Target, a bacterial CRM domain-containing protein: MMINSKQRAYLRALANPYEPIIQVGKGSLTPAVKASVSEALEARELIKIRVLKNNDQDVKELASALAASVSADLVQTMGRNFILYRPNSEKPVIELPK

Starting binder, a nanobody (VHH): QVQLVESGGALVQPGGSLRLSCAASGFTFGIDTARWYRQAPGKEREWVAAITGIGGLTTYEDSVKGRFTISRDDARNTVYLQMNSLKPEDTAVYYCAAYEFIRVDDGGILKPKKHWGQGTQVTVSS

Predicted structure:
Amino acid sequence: MMINSKQRAYLRALANPYEPIIQVGKGSLTPAVKASVSEALEARELIKIRVLKNNDQDVKELASALAASVSADLVQTMGRNFILYRPNSEKPVIELPK
Amino acid sequence: QVQLVESGGALVQPGGSLRLSCAASGFTFGIDTARWYRQAPGKEREWVAAITGIGGLTTYEDSVKGRFTISRDDARNTVYLQMNSLKPEDTAVYYCAAYEFIRVDDGGILKPKKHWGQGTQVTVSS
């Protein structure tokens, strides 16, 4: 993990009111899903993703795998939702506390 | 029809102030980031400032820090750029850009689409 516990708490609080924008169902992590996650992170830096009930994979394992595949930090898992963070490659807007 | 429309550009003397507006129609800024860019004659478009919807986080390009302030008015669906202590180097066409997340068919995926305004001219004459 590239973020520390203080930064994680900050990102969790910021993401709390977010709605999931990507839902992961059967078929798990396709190239199309990974591409969509990467595009969303570039646009928003901090996103919430939902694992649909028809996906029987462990949510934390799936979240960790997806985070790694798109070079993002896994901020939190909360039931069937998880939060990913990746700063914008041009100019980040979210400035992490030290 | 989705549009971003910038306004407020004018001719102003060095040291002056201007407030630019970027009004969105056909979508709302929501929690997503809106950005101001500028392009001076003969130069590439450059990033100036950004603001998020949730948290109101702002960030600025170093040369405008302390002089420019980005803000938003959700009720008017408008983003602003307050420009103080203007310098001739600030002369440019100012553009606003924002993301709209659009539902794509199948899979419950929203994809970001970046929208640009047509720009507003700011001229700071010495």

The site comprised a target helix bearing Glu39, Ala40, Ala43 and Arg44, the stretch from Leu14 to Gln23, and a C-terminal loop around Val93. The binder's CDR3 lay against the helix and target residues Ile21 to Gln23, CDR1 reached target Arg44 and Lys91, and CDR2 covered target Tyr18 and Val93. Residues are numbered sequentially along each chain, not by an antibody scheme.

Each mutant was made from, and compared with, the best design at that point, termed the parent. All structures and changes in binding were computed rather than measured.

## Mutant 1: I54L

The I54L substitution gave parity in predicted affinity. In CDR2, leucine rested against target Pro17 and Tyr18 just as isoleucine had, suggesting that this patch accepted either branching pattern. The parent was retained.

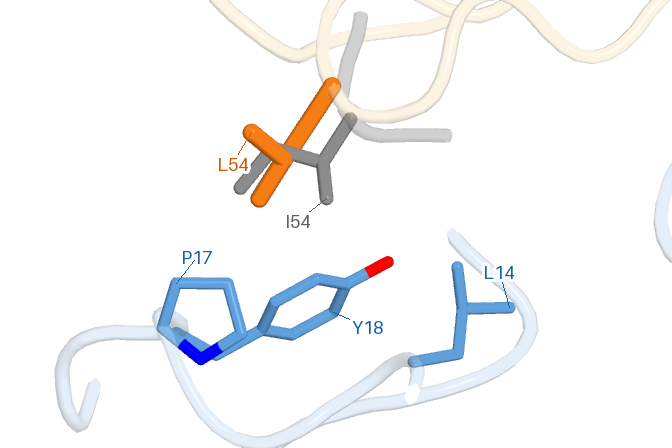
I54L, with the old side chain in gray, the new one in orange, and target Leu14, Pro17 and Tyr18 in blue. The close-ups each come from a single predicted structure, whose polar contacts are dashed; some don't hold up in repeat predictions, and the text doesn't count them.

## Mutant 2: D32E

After D32E, the binder was predicted to bind more loosely. The CDR1 salt bridge to target Arg44 survived, but contacts elsewhere with target Tyr18, Ile22 and the Lys91 backbone disappeared. Accommodating the longer acid may have displaced the binder, and the substitution was dropped.

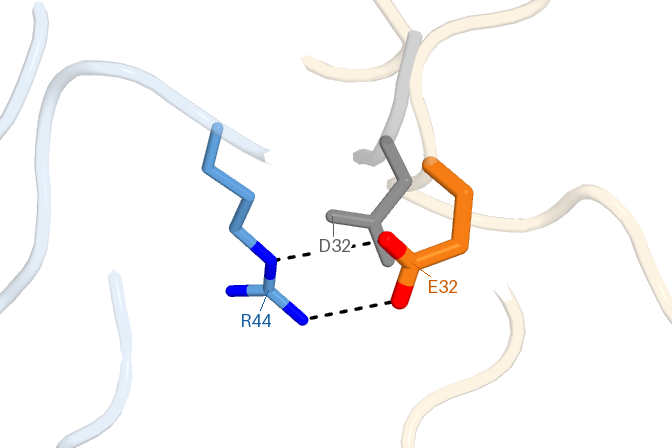
D32E beside target Arg44.

## Mutant 3: L110F

With L110F in the binder, the complex was expected to be about as stable as before. This CDR3 residue kept its backbone hydrogen bond and packing with target Ile21. Binder Ile54 replaced Leu57 against target Leu14, while binder Ile109 left target Ile22. The aromatic ring offered no evident advantage and was not kept.

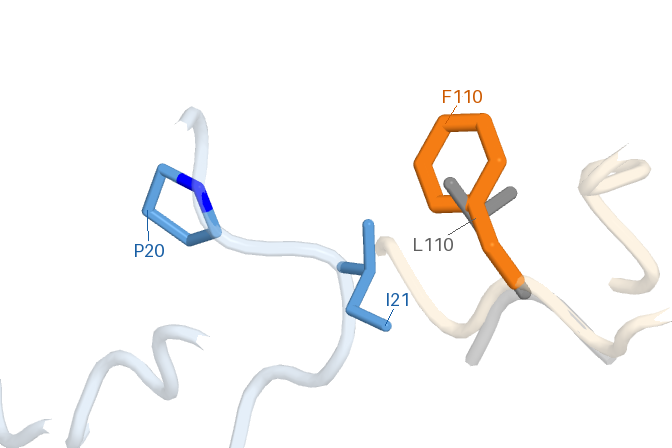
L110F beside target Pro20 and Ile21.

## Mutant 4: I109T

The binder carrying I109T outperformed the parent in predicted binding. Isoleucine in CDR3 had packed against target Ile22, whereas threonine only grazed Ile21, Ile22 and Gln23, and binder Gly108 lost its backbone hydrogen bond to target Gln23. These losses did not explain the gain, although a polar side chain may have suited the position better. This mutant became the parent.

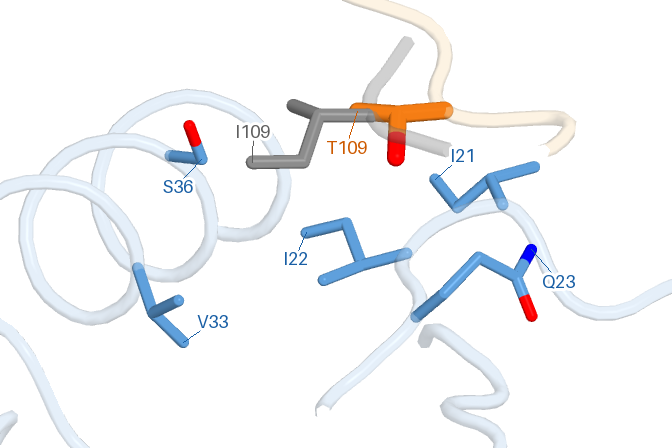
I109T with target Ile21, Ile22, Gln23, Val33 and Ser36.

## Mutant 5: Y99D, T109V and K111R

Together, Y99D, T109V and K111R left the nanobody a weaker predicted binder. Within CDR3, Asp99 scarcely reached target Ala43, against which tyrosine had packed, Val109 made only glancing contacts, and Arg111 preserved the salt bridge to target Glu39. Binder Gly108 regained its backbone bond, but Arg35 and Tyr37 lost their hydrogen bonds to target Lys91 and Glu90. No single substitution could be blamed, and all were discarded.

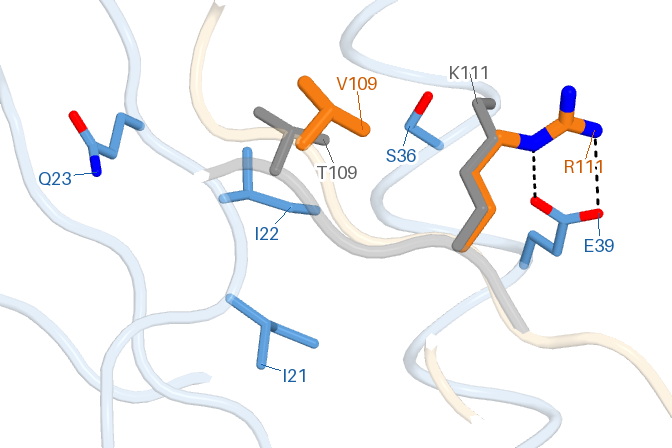
T109V and K111R with target Ile21, Ile22, Gln23, Ser36 and Glu39.

## Mutant 6: D32A, L110I and P112R

Combining D32A, L110I and P112R caused a large loss of predicted affinity. The mutant could not be placed reliably on the target, so its contacts were unknown. Alanine could not have kept the salt bridge to target Arg44, and arginine may have crowded target Glu39, Ala40 and Ala43, where proline had fitted. An effect of Ile110 near target Ile21 was also possible. The parent stood.

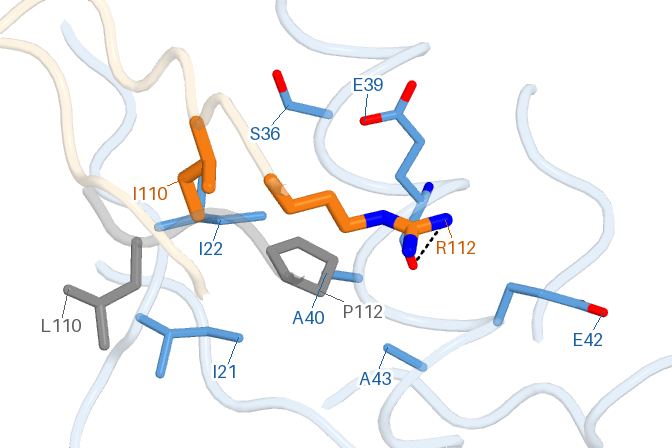
P112R and L110I with target Ile21, Ile22, Ser36, Glu39, Ala40, Glu42 and Ala43.

## Mutant 7: F29S

After F29S, the binder was predicted to bind more tightly. Neither residue at this CDR1 position touched the target consistently. However, binder Thr33 gained a hydrogen bond to the backbone of target Ala43, while binder Ile31 left target Tyr18 and Arg44. Removing the ring may therefore have acted indirectly, by letting the loop settle differently. The substitution was carried forward.

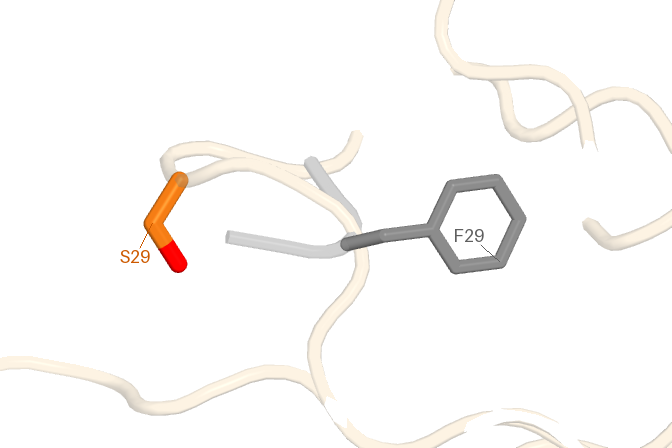
F29S, with the old binder laid onto the new pose and no target residue near enough to draw.

## Mutant 8: Y99H

With Y99H, the complex was expected to be far less stable. Histidine kept this CDR3 position's contact with target Ala43 and added packing and a hydrogen bond to Glu39. Further contacts formed with target Arg44 and Asn88, but binder Ala50, Leu57 and Thr59 parted from target Val93, Leu14 and Glu95, respectively. The local gains may have come at the expense of CDR2 packing, and tyrosine was retained.

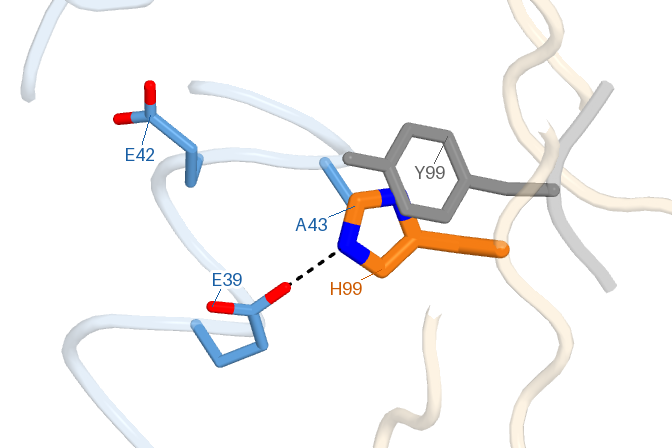
Y99H beside target Glu39, Glu42 and Ala43.

## Mutant 9: T59W

The binder carrying T59W fell short of the parent in predicted binding. Tryptophan in CDR2 kept threonine's contacts with target Val93 and Glu95 and also reached Lys91. In the binder framework, Trp47 gained contact with target Glu90, but Tyr37 lost its hydrogen bond and packing there. The bulky indole possibly disturbed the fit of this target loop, and it was rejected.

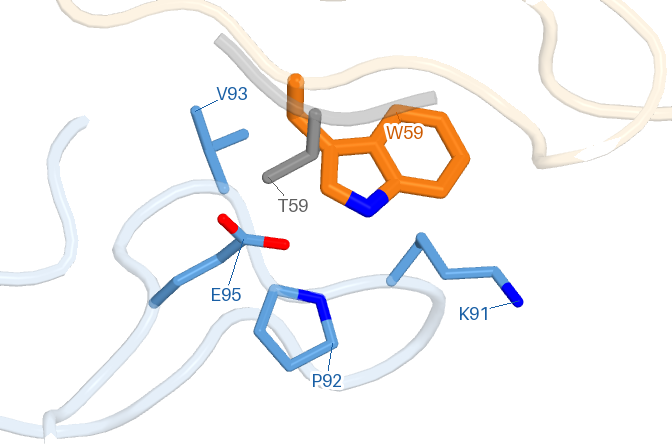
T59W against target Lys91, Pro92, Val93 and Glu95.

## Mutant 10: T59M

T59M left the nanobody about as good a predicted binder as its parent. Methionine lay against target Val93 and Glu95, as threonine had. A flexible chain thus seemed tolerated, but extra hydrophobicity brought no evident benefit, and the parent was unchanged.

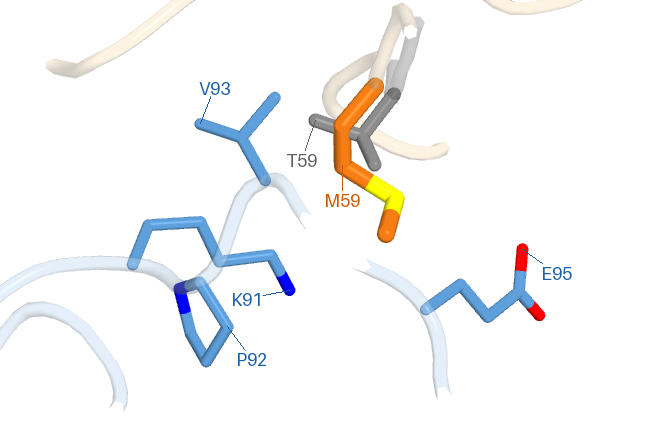
T59M against target Lys91, Pro92, Val93 and Glu95.

## Mutant 11: I54L, T59R and T109N

The combination of I54L, T59R and T109N produced a gain in predicted affinity. Binder Arg59 kept threonine's packing and added a salt bridge to target Glu95 and a hydrogen bond to the Pro92 backbone, as its long, positively charged side chain allowed. Binder Leu54 touched target Arg44 as well as Tyr18. Binder Asn109 kept a hydrogen bond that Thr109 had by then formed to the backbone of target Gln23 and packed against that residue, to which binder Gly108 also bonded. Credit could not be divided, and all three substitutions entered the parent.

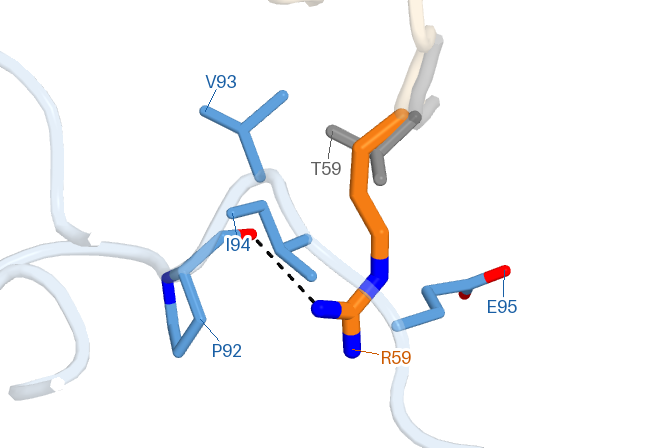
T59R with target Pro92, Val93, Ile94 and Glu95.

## Mutant 12: R59D

After R59D, looser binding was predicted. Arginine's salt bridge, hydrogen bond and packing all vanished, and aspartate placed a negative charge near target Glu95. Repulsion probably compounded the lost contacts, so arginine stayed.

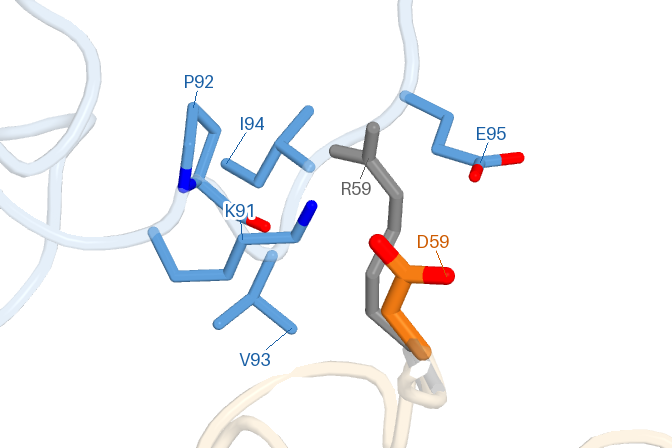
R59D with target Lys91, Pro92, Val93, Ile94 and Glu95.

## Mutant 13: G107S

With G107S, the modelled complex was about as stable as before. Both residues merely brushed target Gln23, and the neighbouring binder Gly108 lost its hydrogen bond there without evident cost. This edge of CDR3 appeared to have room for a small side chain, but serine was not adopted.

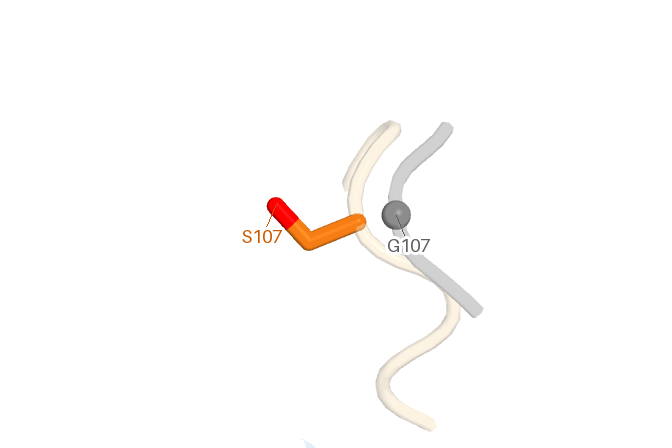
G107S, with no target residue near enough to draw.

## Mutant 14: N109V

The binder carrying N109V underperformed the parent in predicted binding. Valine gave up asparagine's hydrogen bond and packing with target Gln23 for faint contacts with Ile21, Ile22 and Ser36, while binder Gly108 switched to bonding with the Gln23 backbone. Together with I109T, this suggested a preference for hydrogen-bonding side chains over aliphatic ones. Asparagine was kept.

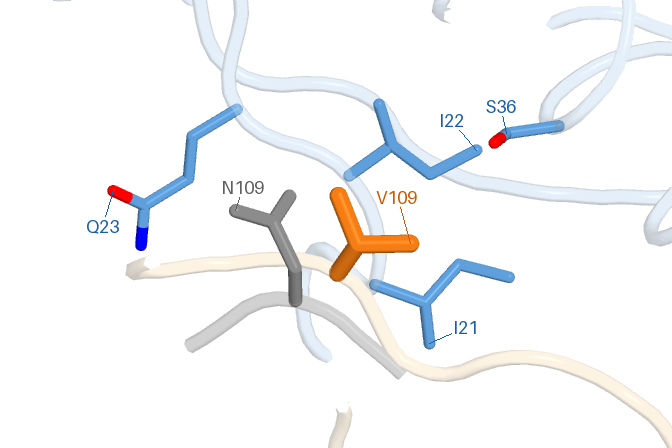
N109V with target Ile21, Ile22, Gln23 and Ser36.

## Mutant 15: L54I, R59T and L110Q

L54I, R59T and L110Q left the nanobody a far weaker predicted binder. The two CDR2 reversions removed contacts with target Arg44, Pro92 and Glu95. Binder Gln110 lost both the backbone hydrogen bond and the packing with target Ile21, only skimming Ser36, and binder Gly108 released target Gln23. Two parts of the interface apparently loosened at once, and the mutant was discarded.

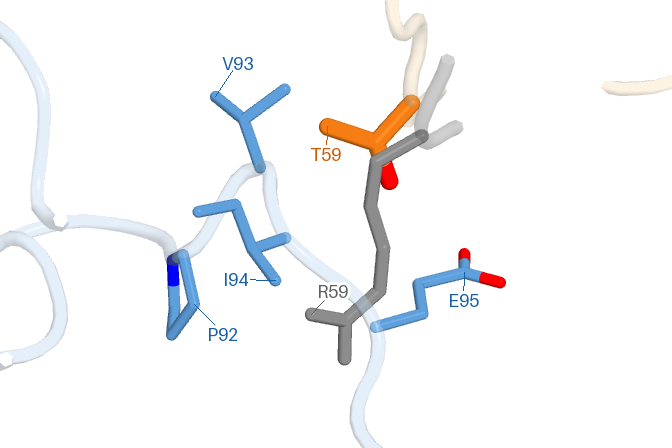
R59T with target Pro92, Val93, Ile94 and Glu95.

## Mutant 16: R35S, T52S and F101A

The mutant with R35S, T52S and F101A showed a large loss of predicted affinity. Binder Arg35 had bonded to the backbone of target Lys91, Thr52 had touched target Val93, and Phe101 had covered target Ile21, Ala40, Ala43 and Arg44. None of the smaller replacements held a lasting contact. The binder shifted, bringing its Ile102 onto target Ile21 and Ala40 and breaking its bonds to Gln23. Loss of the ring plausibly mattered, but its effect was not isolated. The parent was retained.

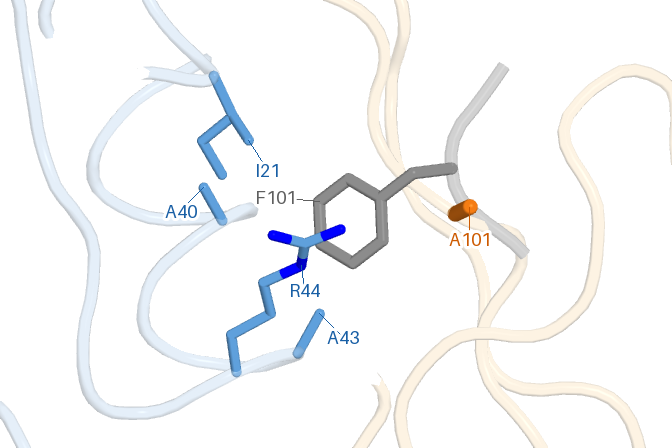
F101A with target Ile21, Ala40, Ala43 and Arg44.

## Mutant 17: L54I, R59T and L110K

After L54I, R59T and L110K, the binder was predicted to bind much as before, and the parent stayed. The reversions again cost the packing on target Arg44 and the bonds to Pro92 and Glu95. However, binder Lys110 preserved the backbone bond and packing with target Ile21, and binder Lys111 formed a salt bridge with target Glu39.

Only position 110 distinguished this design from mutant 15, so lysine's longer hydrocarbon stem probably stood in for leucine where glutamine could not. Either the reversions cost little or lysine offset them.

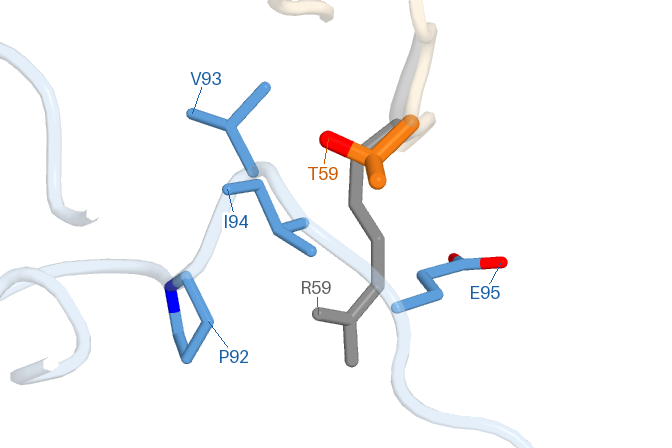
R59T beside target Pro92, Val93, Ile94 and Glu95.

## The resulting design

The best design was mutant 11, which differed from the start by F29S, I54L, T59R and I109N. It was predicted to bind far better than the starting nanobody, with a confidently modelled interface.

Final sequence: QVQLVESGGALVQPGGSLRLSCAASGFTSGIDTARWYRQAPGKEREWVAAITGLGGLTRYEDSVKGRFTISRDDARNTVYLQMNSLKPEDTAVYYCAAYEFIRVDDGGNLKPKKHWGQGTQVTVSS

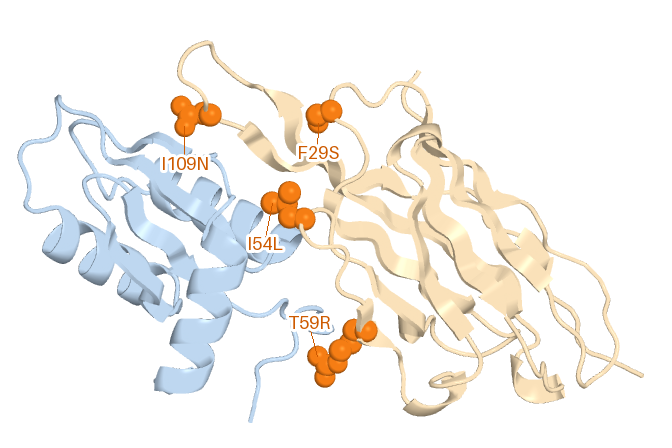
The final complex, with the target in pale blue, the binder in pale orange and side chains that differ from the start as orange spheres.

Against the target helix, the predictions favored retaining binder Asp32 opposite target Arg44 and Tyr99 on target Ala43, where even glutamate and histidine, respectively, fared worse. Binder Phe101 and Pro112 supplied nonpolar packing there, although neither was tested alone. Beside target Ile21 and Gln23, they favored a residue with ample hydrocarbon at binder position 110 (leucine, phenylalanine or lysine) and a hydrogen-bonding residue such as asparagine at 109. Serine was preferred to phenylalanine at 29, outside the contact surface.

Along the target's C-terminal loop, the favored design used binder Arg35 and Tyr37 for hydrogen bonds, Trp47, Ala50, Thr52 and Leu57 for packing, and Arg59 to pair with target Glu95, though threonine could also serve at 59. The predictions argued against aspartate or tryptophan at 59, aliphatic residues at 109, glutamine at 110, and trimming several contact side chains at once.